Shaping a minibinder against nuclear transport factor 2

A phenylalanine on a strand near the end of the target chain gives this site its character, offering both an aromatic ring to lean against and backbone groups for hydrogen bonds. The target is nuclear transport factor 2 from Saprolegniaceae, and the binder is a helical miniprotein of 93 residues. Nothing here has been tested at the bench, so every structure and every effect on binding is a model's prediction.

Target sequence: MSAQDIGNAFIGHYYTTFDGNRAALASLYSDRSTLSFDKDTFQGTQAILEKLSKLPSTQHRVDTTVIQPSVSDNAILIVVTGKLVIDGGNPLQFAQTFQLVAHAPGQFYIHNDFFSLIYG

Starting binder: SKAALILLFSIAYNAVEYLIQQAKKAGGGDKEILKQAKKMKKLIKELSEMDKDDPESVKYQREKLNEILKNVENLLKKLEIKKKAREIKKELQ

Co-folded model of the target and the binder:
Amino acid sequence: MSAQDIGNAFIGHYYTTFDGNRAALASLYSDRSTLSFDKDTFQGTQAILEKLSKLPSTQHRVDTTVIQPSVSDNAILIVVTGKLVIDGGNPLQFAQTFQLVAHAPGQFYIHNDFFSLIYG
Amino acid sequence: SKAALILLFSIAYNAVEYLIQQAKKAGGGDKEILKQAKKMKKLIKELSEMDKDDPESVKYQREKLNEILKNVENLLKKLEIKKKAREIKKELQ
Repeated sequence: MSAQDIGNAFIGHYYTTFDGNRAALASLYSDRSTLSFDKDTFQGTQAILEKLSKLPSTQHRVDTTVIQPSVSDNAILIVVTGKLVIDGGNPLQFAQTFQLVAHAPGQFYIHNDFFSLIYG
Repeated sequence: SKAALILLFSIAYNAVEYLIQQAKKAGGGDKEILKQAKKMKKLIKELSEMDKDDPESVKYQREKLNEILKNVENLLKKLEIKKKAREIKKELQ
């Protein structure tokens, strides 16, 4: 099972869940997860979900993806660019980077999550 | 696909771990929920060792993992209800 296959499944699931049932994202994070959102950093599932739950309604559209094995077979680097619609407004460009890390073979969590709006 | 099954295992494992962390925070820990979480972790491990090439085995694994996710969702709702009830009781004193 390649990093490409796992990364593609993750990207599809992440944004569908974010836009449709955001609370369920809790099952992708752990106590060891870090989210960087603008200048703020959130550590652990509870803090991350508290931040994400306060965001308005969203629709993500993925434009580009890069998926690479990270430093080992147990880690996958994922870079996404695309467009984000907030509360039915005009599309905004975004970039988001994930590092997925395995707790055990085939059991990944988001270790790093970097989100940024791209001004253009 | 095998990638989708890996993701589902990941989701189920992480959901149970999150439940454990929430149950521990609930005023000295919710022992019944922690016991159920331990059973679910053991089941996830047993499922992870099953045949990944037999379609009927994969169907069974997916069904059981989805049952675990529903159980975690229900137990998290229980914890939130208990938290709210305690907060209301304190406000009335």

That phenylalanine is the target's F108, and the binder approaches it with its first helix. Binder S10 hydrogen-bonds to the backbone of target G106 and F108, while binder N14 bonds to the backbone of target S27 and F108 and to H103. Around them, binder I6, L7, I11 and Y13 supply surface contact. Each candidate applies a few swaps to the working design, the best so far, and is compared with it. Swaps always refer to the binder and lie in its first helix unless noted.

The first candidate carries K2Y, F9R, Y13V and N14H, and it ranks far worse. The model cannot place it reliably on the target, so its contacts are unknown. Histidine may be unable to reproduce the hydrogen bonds of binder N14, and valine is probably too short to reach target H103 and Q107 as the tyrosine does.

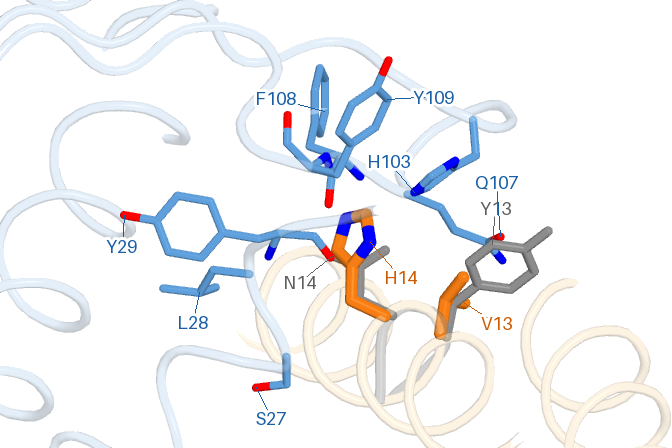
N14H and Y13V, laid onto the earlier pose near target S27, H103, Q107 and F108, with old side chains gray, new ones orange and target residues blue. Each close-up shows one of several predicted models, with close polar atoms joined by dashes; only those that persist from model to model count as bonds in the text.

With F9S and I11M, predicted affinity increases greatly. Binder F9 only grazes target G106, whereas the serine hydrogen-bonds to target Q107, and binder S10 gains a backbone hydrogen bond to that same glutamine. Methionine meets the target residues that isoleucine did, H13, S27 and L28, and its flexible, unbranched chain may fit them more closely. Either swap could account for the gain, and both enter the working design.

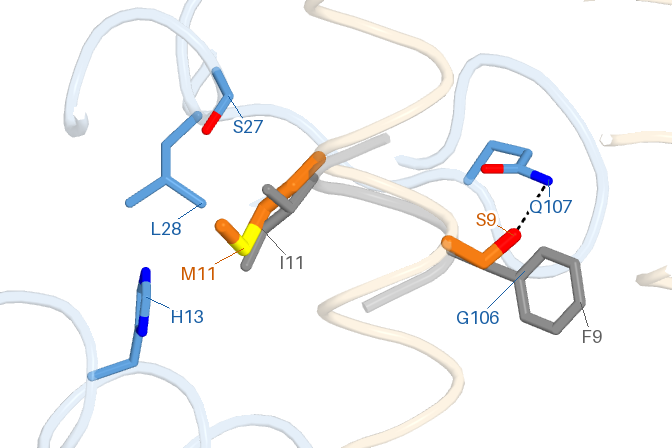
I11M and F9S beside target H13, S27, L28, G106 and Q107.

K2M with Y13M makes the modelled interaction much weaker. Position 2 still touches target M1, but methionine at 13 keeps only target Q107 and loses H103. The backbone bond from binder S10 to target Q107 also goes. A flat ring seems better able to span the histidine and glutamine than a slim chain.

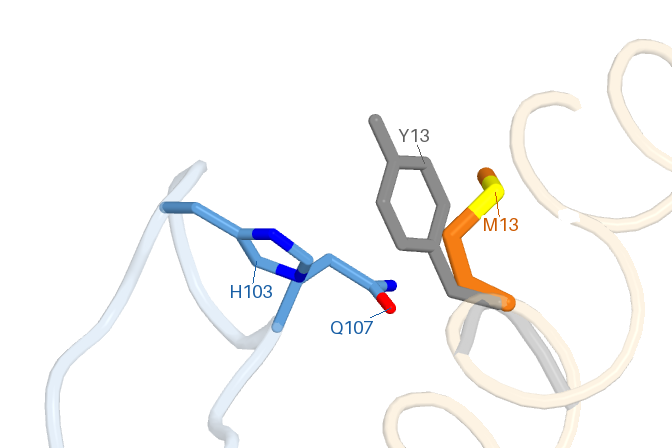
Y13M with target H103 and Q107.

The candidate combining I6L, L7I, Y13L and Y18M ranks worse. The new residues at 6 and 7 add contact with target I6 and A9 respectively, but leucine at 13 loses target H103 and methionine at 18 lets go of target T45. Hydrogen bonds to target Q107 shift from binder S9 and S10 to binder N14 and E17. The added contacts apparently do not make up for those lost.

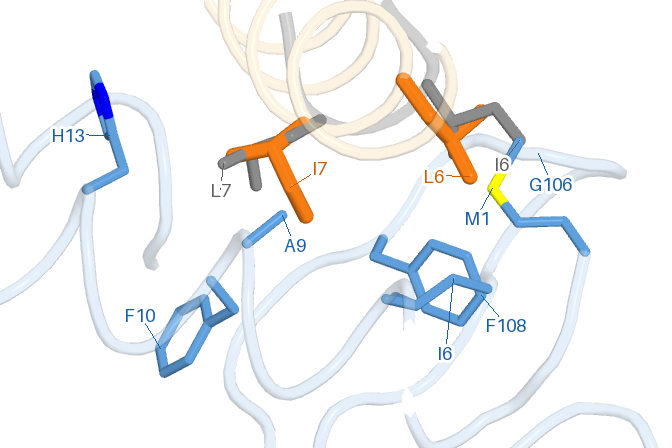
I6L and L7I among target M1, I6, A9, F10, H13, G106 and F108.

A3D and L7W together give a steep fall in predicted affinity. No trustworthy complex emerges, so the explanation rests on the earlier contacts. Binder A3 lies against target D5, where another aspartate would face a like charge. Binder L7 sits against target F10 and H13, where tryptophan may be too bulky.

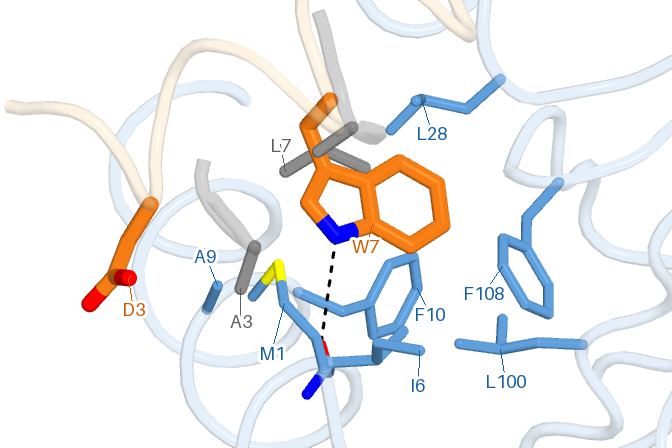
L7W and A3D near target M1, A9, F10, L28 and F108.

The pair A3V and S10A is expected to make a much weaker binder. Its position on the target is uncertain. Alanine lacks the hydroxyl with which binder S10 bonds to the target backbone at G106 and F108, and leaving backbone groups covered without a partner is generally costly. Valine may also crowd target D5.

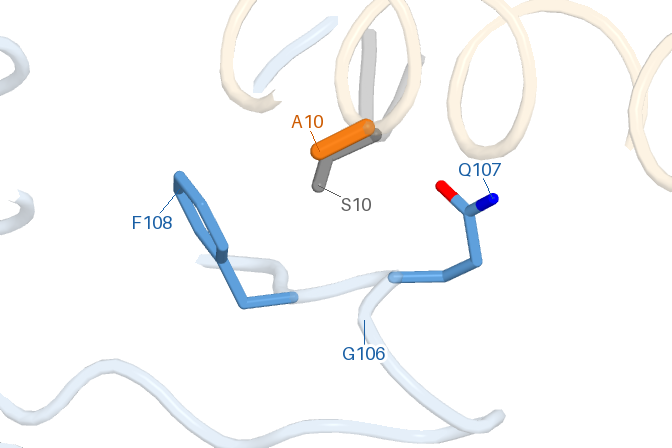
S10A beside target G106, Q107 and F108.

When I6L, Y13F, Q21K and Q22K are made together, the modelled interaction gets weaker. Leucine at 6 and phenylalanine at 13 retain their predecessors' partners, and position 22 still only brushes target Q46. At 21, a hydrogen bond to target D31 becomes a salt bridge. These contacts do not explain the decline.

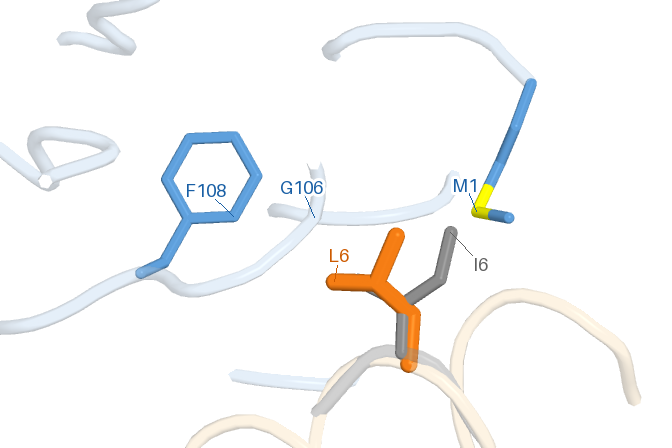
I6L with target M1, G106 and F108.

Next come K2R, S10P, A15I and Q21V, which rank far worse. Proline stays against target Q107 and F108 but makes none of the serine's hydrogen bonds, and it tends to distort a helix. Binder I6 loses target G106 and F108, and valine at 21 touches target D31 without bonding to it. Arginine keeps target M1 and isoleucine at 15 settles against target A26 and S27, apparently too little to compensate.

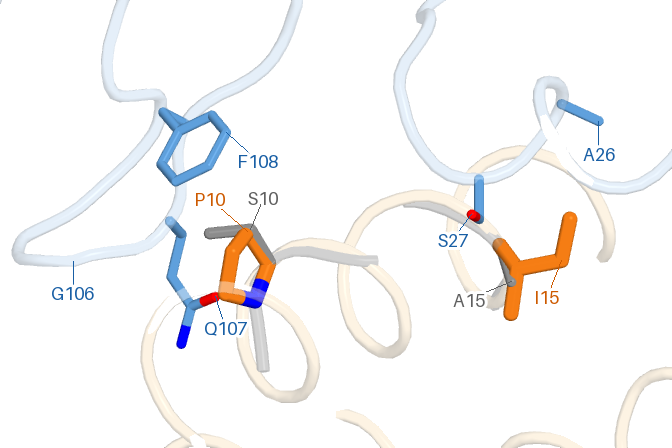
S10P and A15I near target A26, S27, G106, Q107 and F108.

Predicted affinity decreases sharply with M11Q, N14F, Y18L and Q21M. The model finds no dependable placement. Phenylalanine cannot replace the hydrogen bonds of binder N14, nor methionine the one to target D31. Glutamine also brings a polar group toward target L28, and leucine removes the ring beside target T45, so there are several plausible causes.

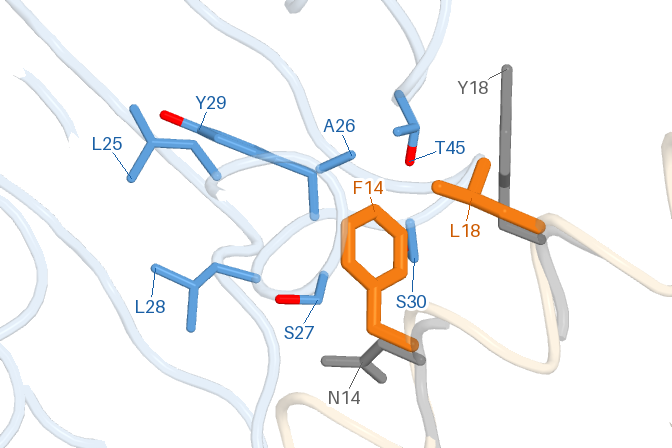
N14F and Y18L, laid onto the earlier pose near target S27, L28, Y29 and T45.

A candidate with M11P and, in the third helix, R62S ranks far worse. Again the binding geometry is unresolved. Binder R62 has no lasting contact with the target, so suspicion falls on the proline, which removes the side chain reaching target H13, S27 and L28 and may bend the binding helix.

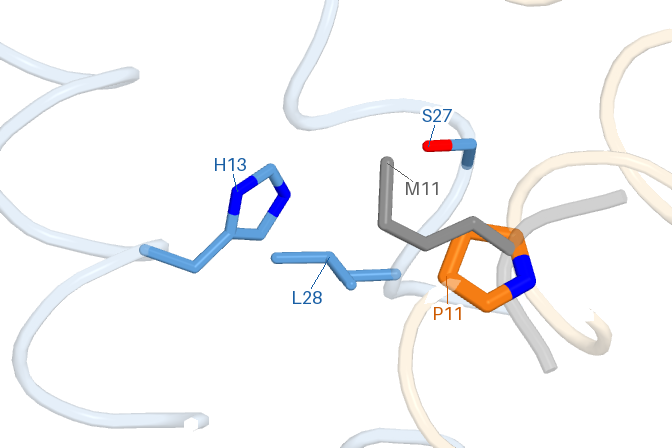
M11P beside target H13, S27 and L28.

S9E, M11S, Y13W and N14D yield what is expected to be a far weaker binder. With no reliable structure, the reasons are inferred. Serine at 11 leaves little to meet target L28, and aspartate at 14 cannot donate hydrogen bonds as asparagine does. The larger residues at 9 and 13 may also disturb the fit around target Q107.

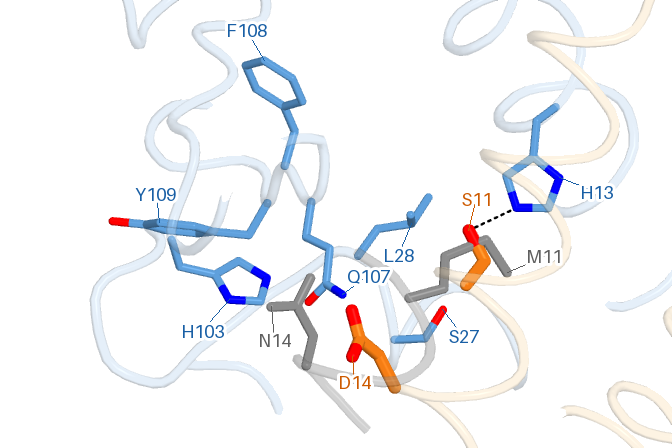
N14D and M11S near target H13, S27, L28, H103 and F108.

For A3E with Q22A, the modelled interaction gets much weaker. The glutamate extends the contacts of position 3 to target M1 and A9, but puts a negative charge close to target D5. Position 22 loses its faint contact with target Q46, and binder Q21 loses its bond to target D31. Repulsion is a likely contributor, showing how a residue can touch more of a target and still suit it less.

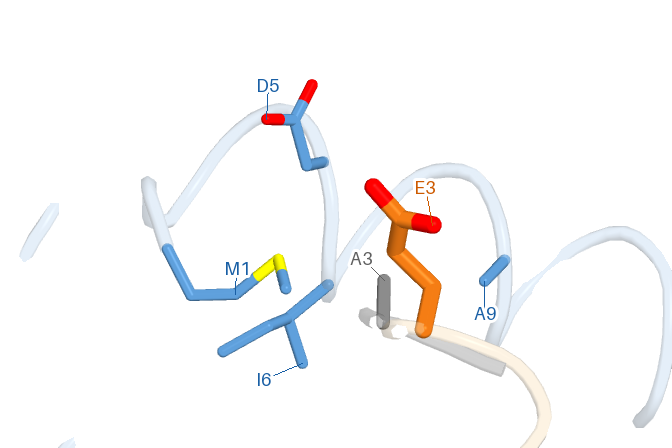
A3E among target M1, D5, I6 and A9.

The swaps K2A, A3I and I6V, with L69E in the third helix, rank far worse. Positions 2 and 3 come away from target M1 and D5, while the shorter valine keeps target M1 but loses G106 and F108. Position 69 remains at the fringe of target S27, and the bond to target D31 disappears. The start of the helix seems to have lost much of its hold.

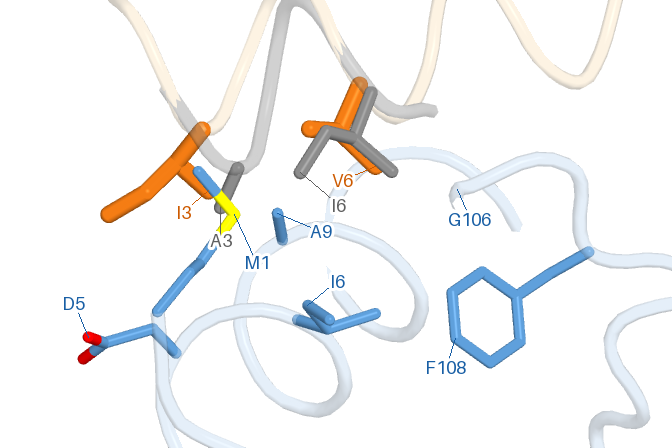
I6V and A3I near target M1, D5, G106 and F108.

K2A paired with L7A lowers predicted affinity by a wide margin. The model cannot settle on a binding arrangement. Alanine at 7 probably leaves a gap against target F10 and H13, and alanine at 2 offers little to target M1.

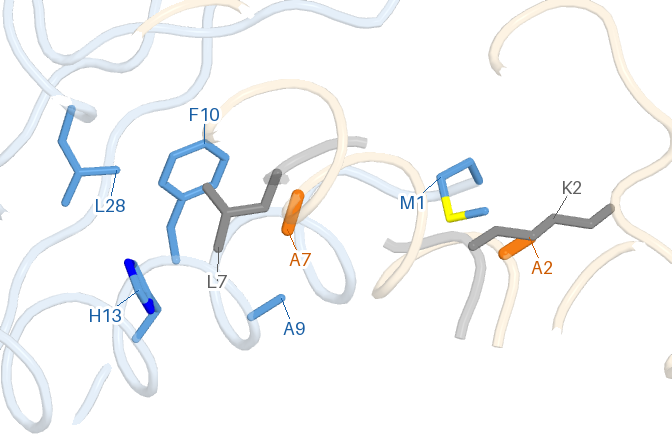
L7A and K2A near target M1, A9, F10, H13 and L28.

With S9F, Y13F, Q21R and, in the third helix, Q61M, the modelled interaction gets stronger. Phenylalanine at 13 keeps target H103 and Q107, suggesting that the tyrosine hydroxyl is dispensable. Arginine turns the hydrogen bond with target D31 into a salt bridge, binder Y18 gains target Q46, and position 61 stays clear of the target. The salt bridge may help, although the earlier candidate with lysine there formed one and ranked worse.

All four swaps enter the working design. Position 9 thus returns to phenylalanine, and the hydrogen bonds from binder positions 9 and 10 to target Q107 are gone. Those bonds look optional, which hints that I11M mattered in the earlier gain.

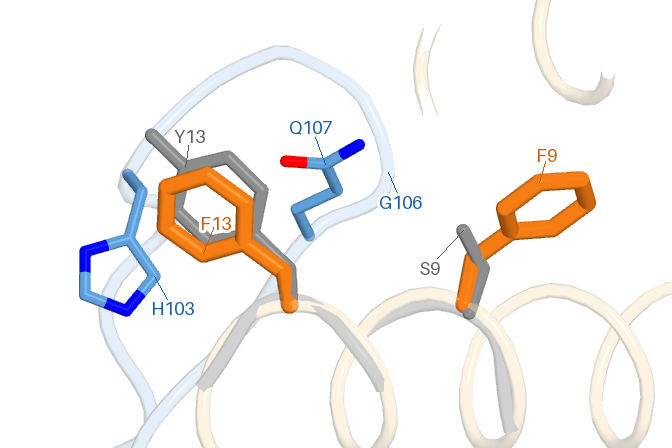
Y13F and S9F beside target H103, G106 and Q107.

The combination of I6A and L7F ranks far worse. No convincing complex is predicted. Alanine is unlikely to fill the space that binder I6 occupies among target M1, I6, G106 and F108, and a rigid ring at 7 may fit poorly against target F10 and H13.

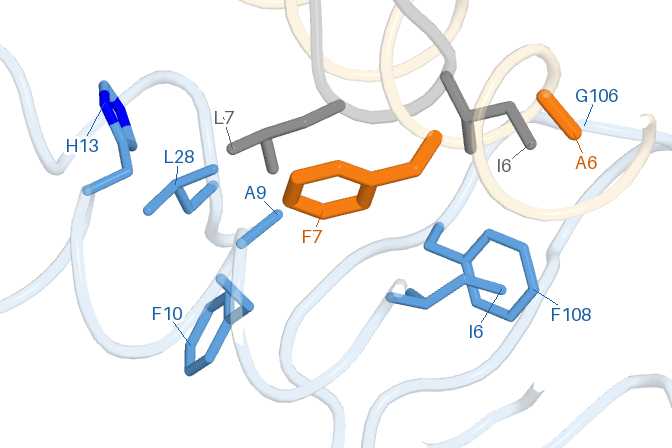
L7F and I6A among target I6, F10, H13, G106 and F108.

A3L and K25L bring a large decrease in predicted affinity. Leucine at 3 gives up target M1 and D5 and only skims A9, while binder K2 loses target M1 and binder L7 loses target H13. The extra bulk may lift this end of the helix away. At the other end, leucine at 25 cannot keep the lysine's hydrogen bond to target Q46.

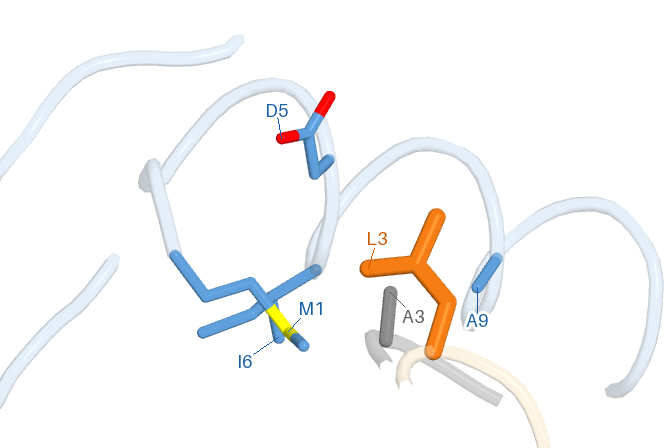
A3L near target M1, D5, I6 and A9.

K2L with K25Y is expected to give a weaker binder. Leucine preserves the contact with target M1, but tyrosine at 25 finds no stable partner, and binder Y18 also loses target Q46. Detachment from that glutamine is the more likely cause.

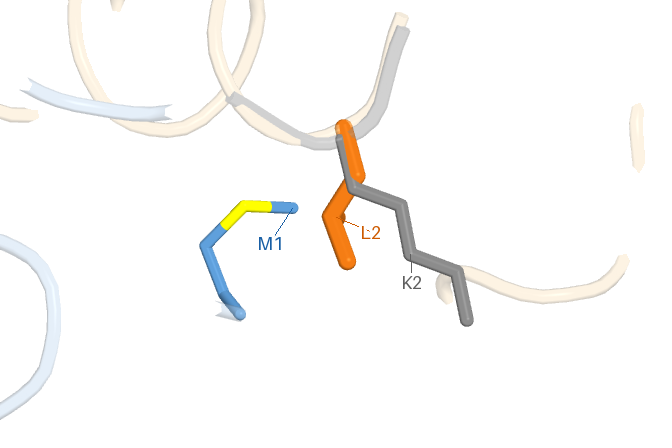
K2L beside target M1.

Predicted affinity is essentially unchanged by K2E and, in the third helix, E63D. Glutamate touches target M1 as lysine did, position 63 stays off the interface, and binder L7 loses target F10. Charge at position 2 appears to matter little, and the working design is kept.

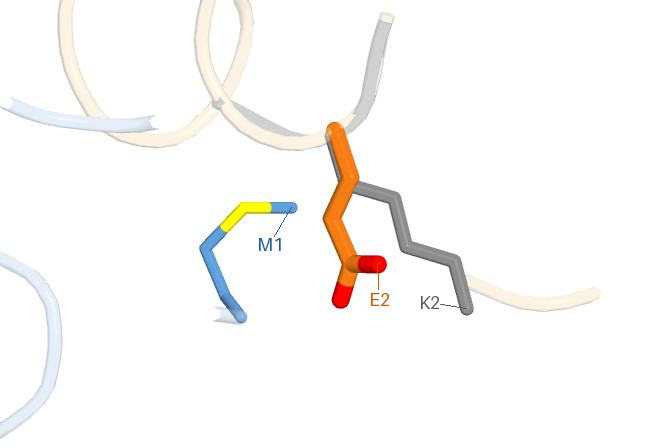
K2E beside target M1.

The best design overall differs from the start by I11M, Y13F, Q21R and Q61M. It ranks far better than the starting binder, and its interface is predicted with confidence.

Final binder: SKAALILLFSMAFNAVEYLIRQAKKAGGGDKEILKQAKKMKKLIKELSEMDKDDPESVKYMREKLNEILKNVENLLKKLEIKKKAREIKKELQ

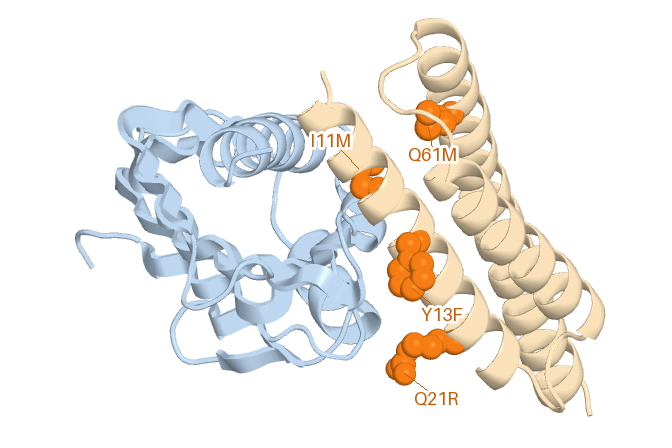
The whole final complex, with the target pale blue, the binder pale orange and side chains that differ from the start as orange spheres.

The predictions favor a single unbroken helix carrying the interface, with serine at binder position 10 and asparagine at 14 bonding to the target backbone around F108. Around that polar center they favor isoleucine at binder position 6 against target G106 and F108, leucine at 7 against target F10 and H13, methionine at 11 against target L28, and a six-membered aromatic ring at 13 across target H103 and Q107. Farther along, the preferred binder has tyrosine at 18 by target T45, arginine at 21 for target D31 and lysine at 25 for target Q46.

Binder position 3 fares best as alanine, while positions 2 and 9 allow some variety. The predictions argue against bulk or negative charge facing target D5, proline in the binding helix, marked size changes at binder positions 6 and 7, and loss of the hydrogen bonds at 10 and 14. Because every swap came with others, these preferences are inferred from patterns across candidates.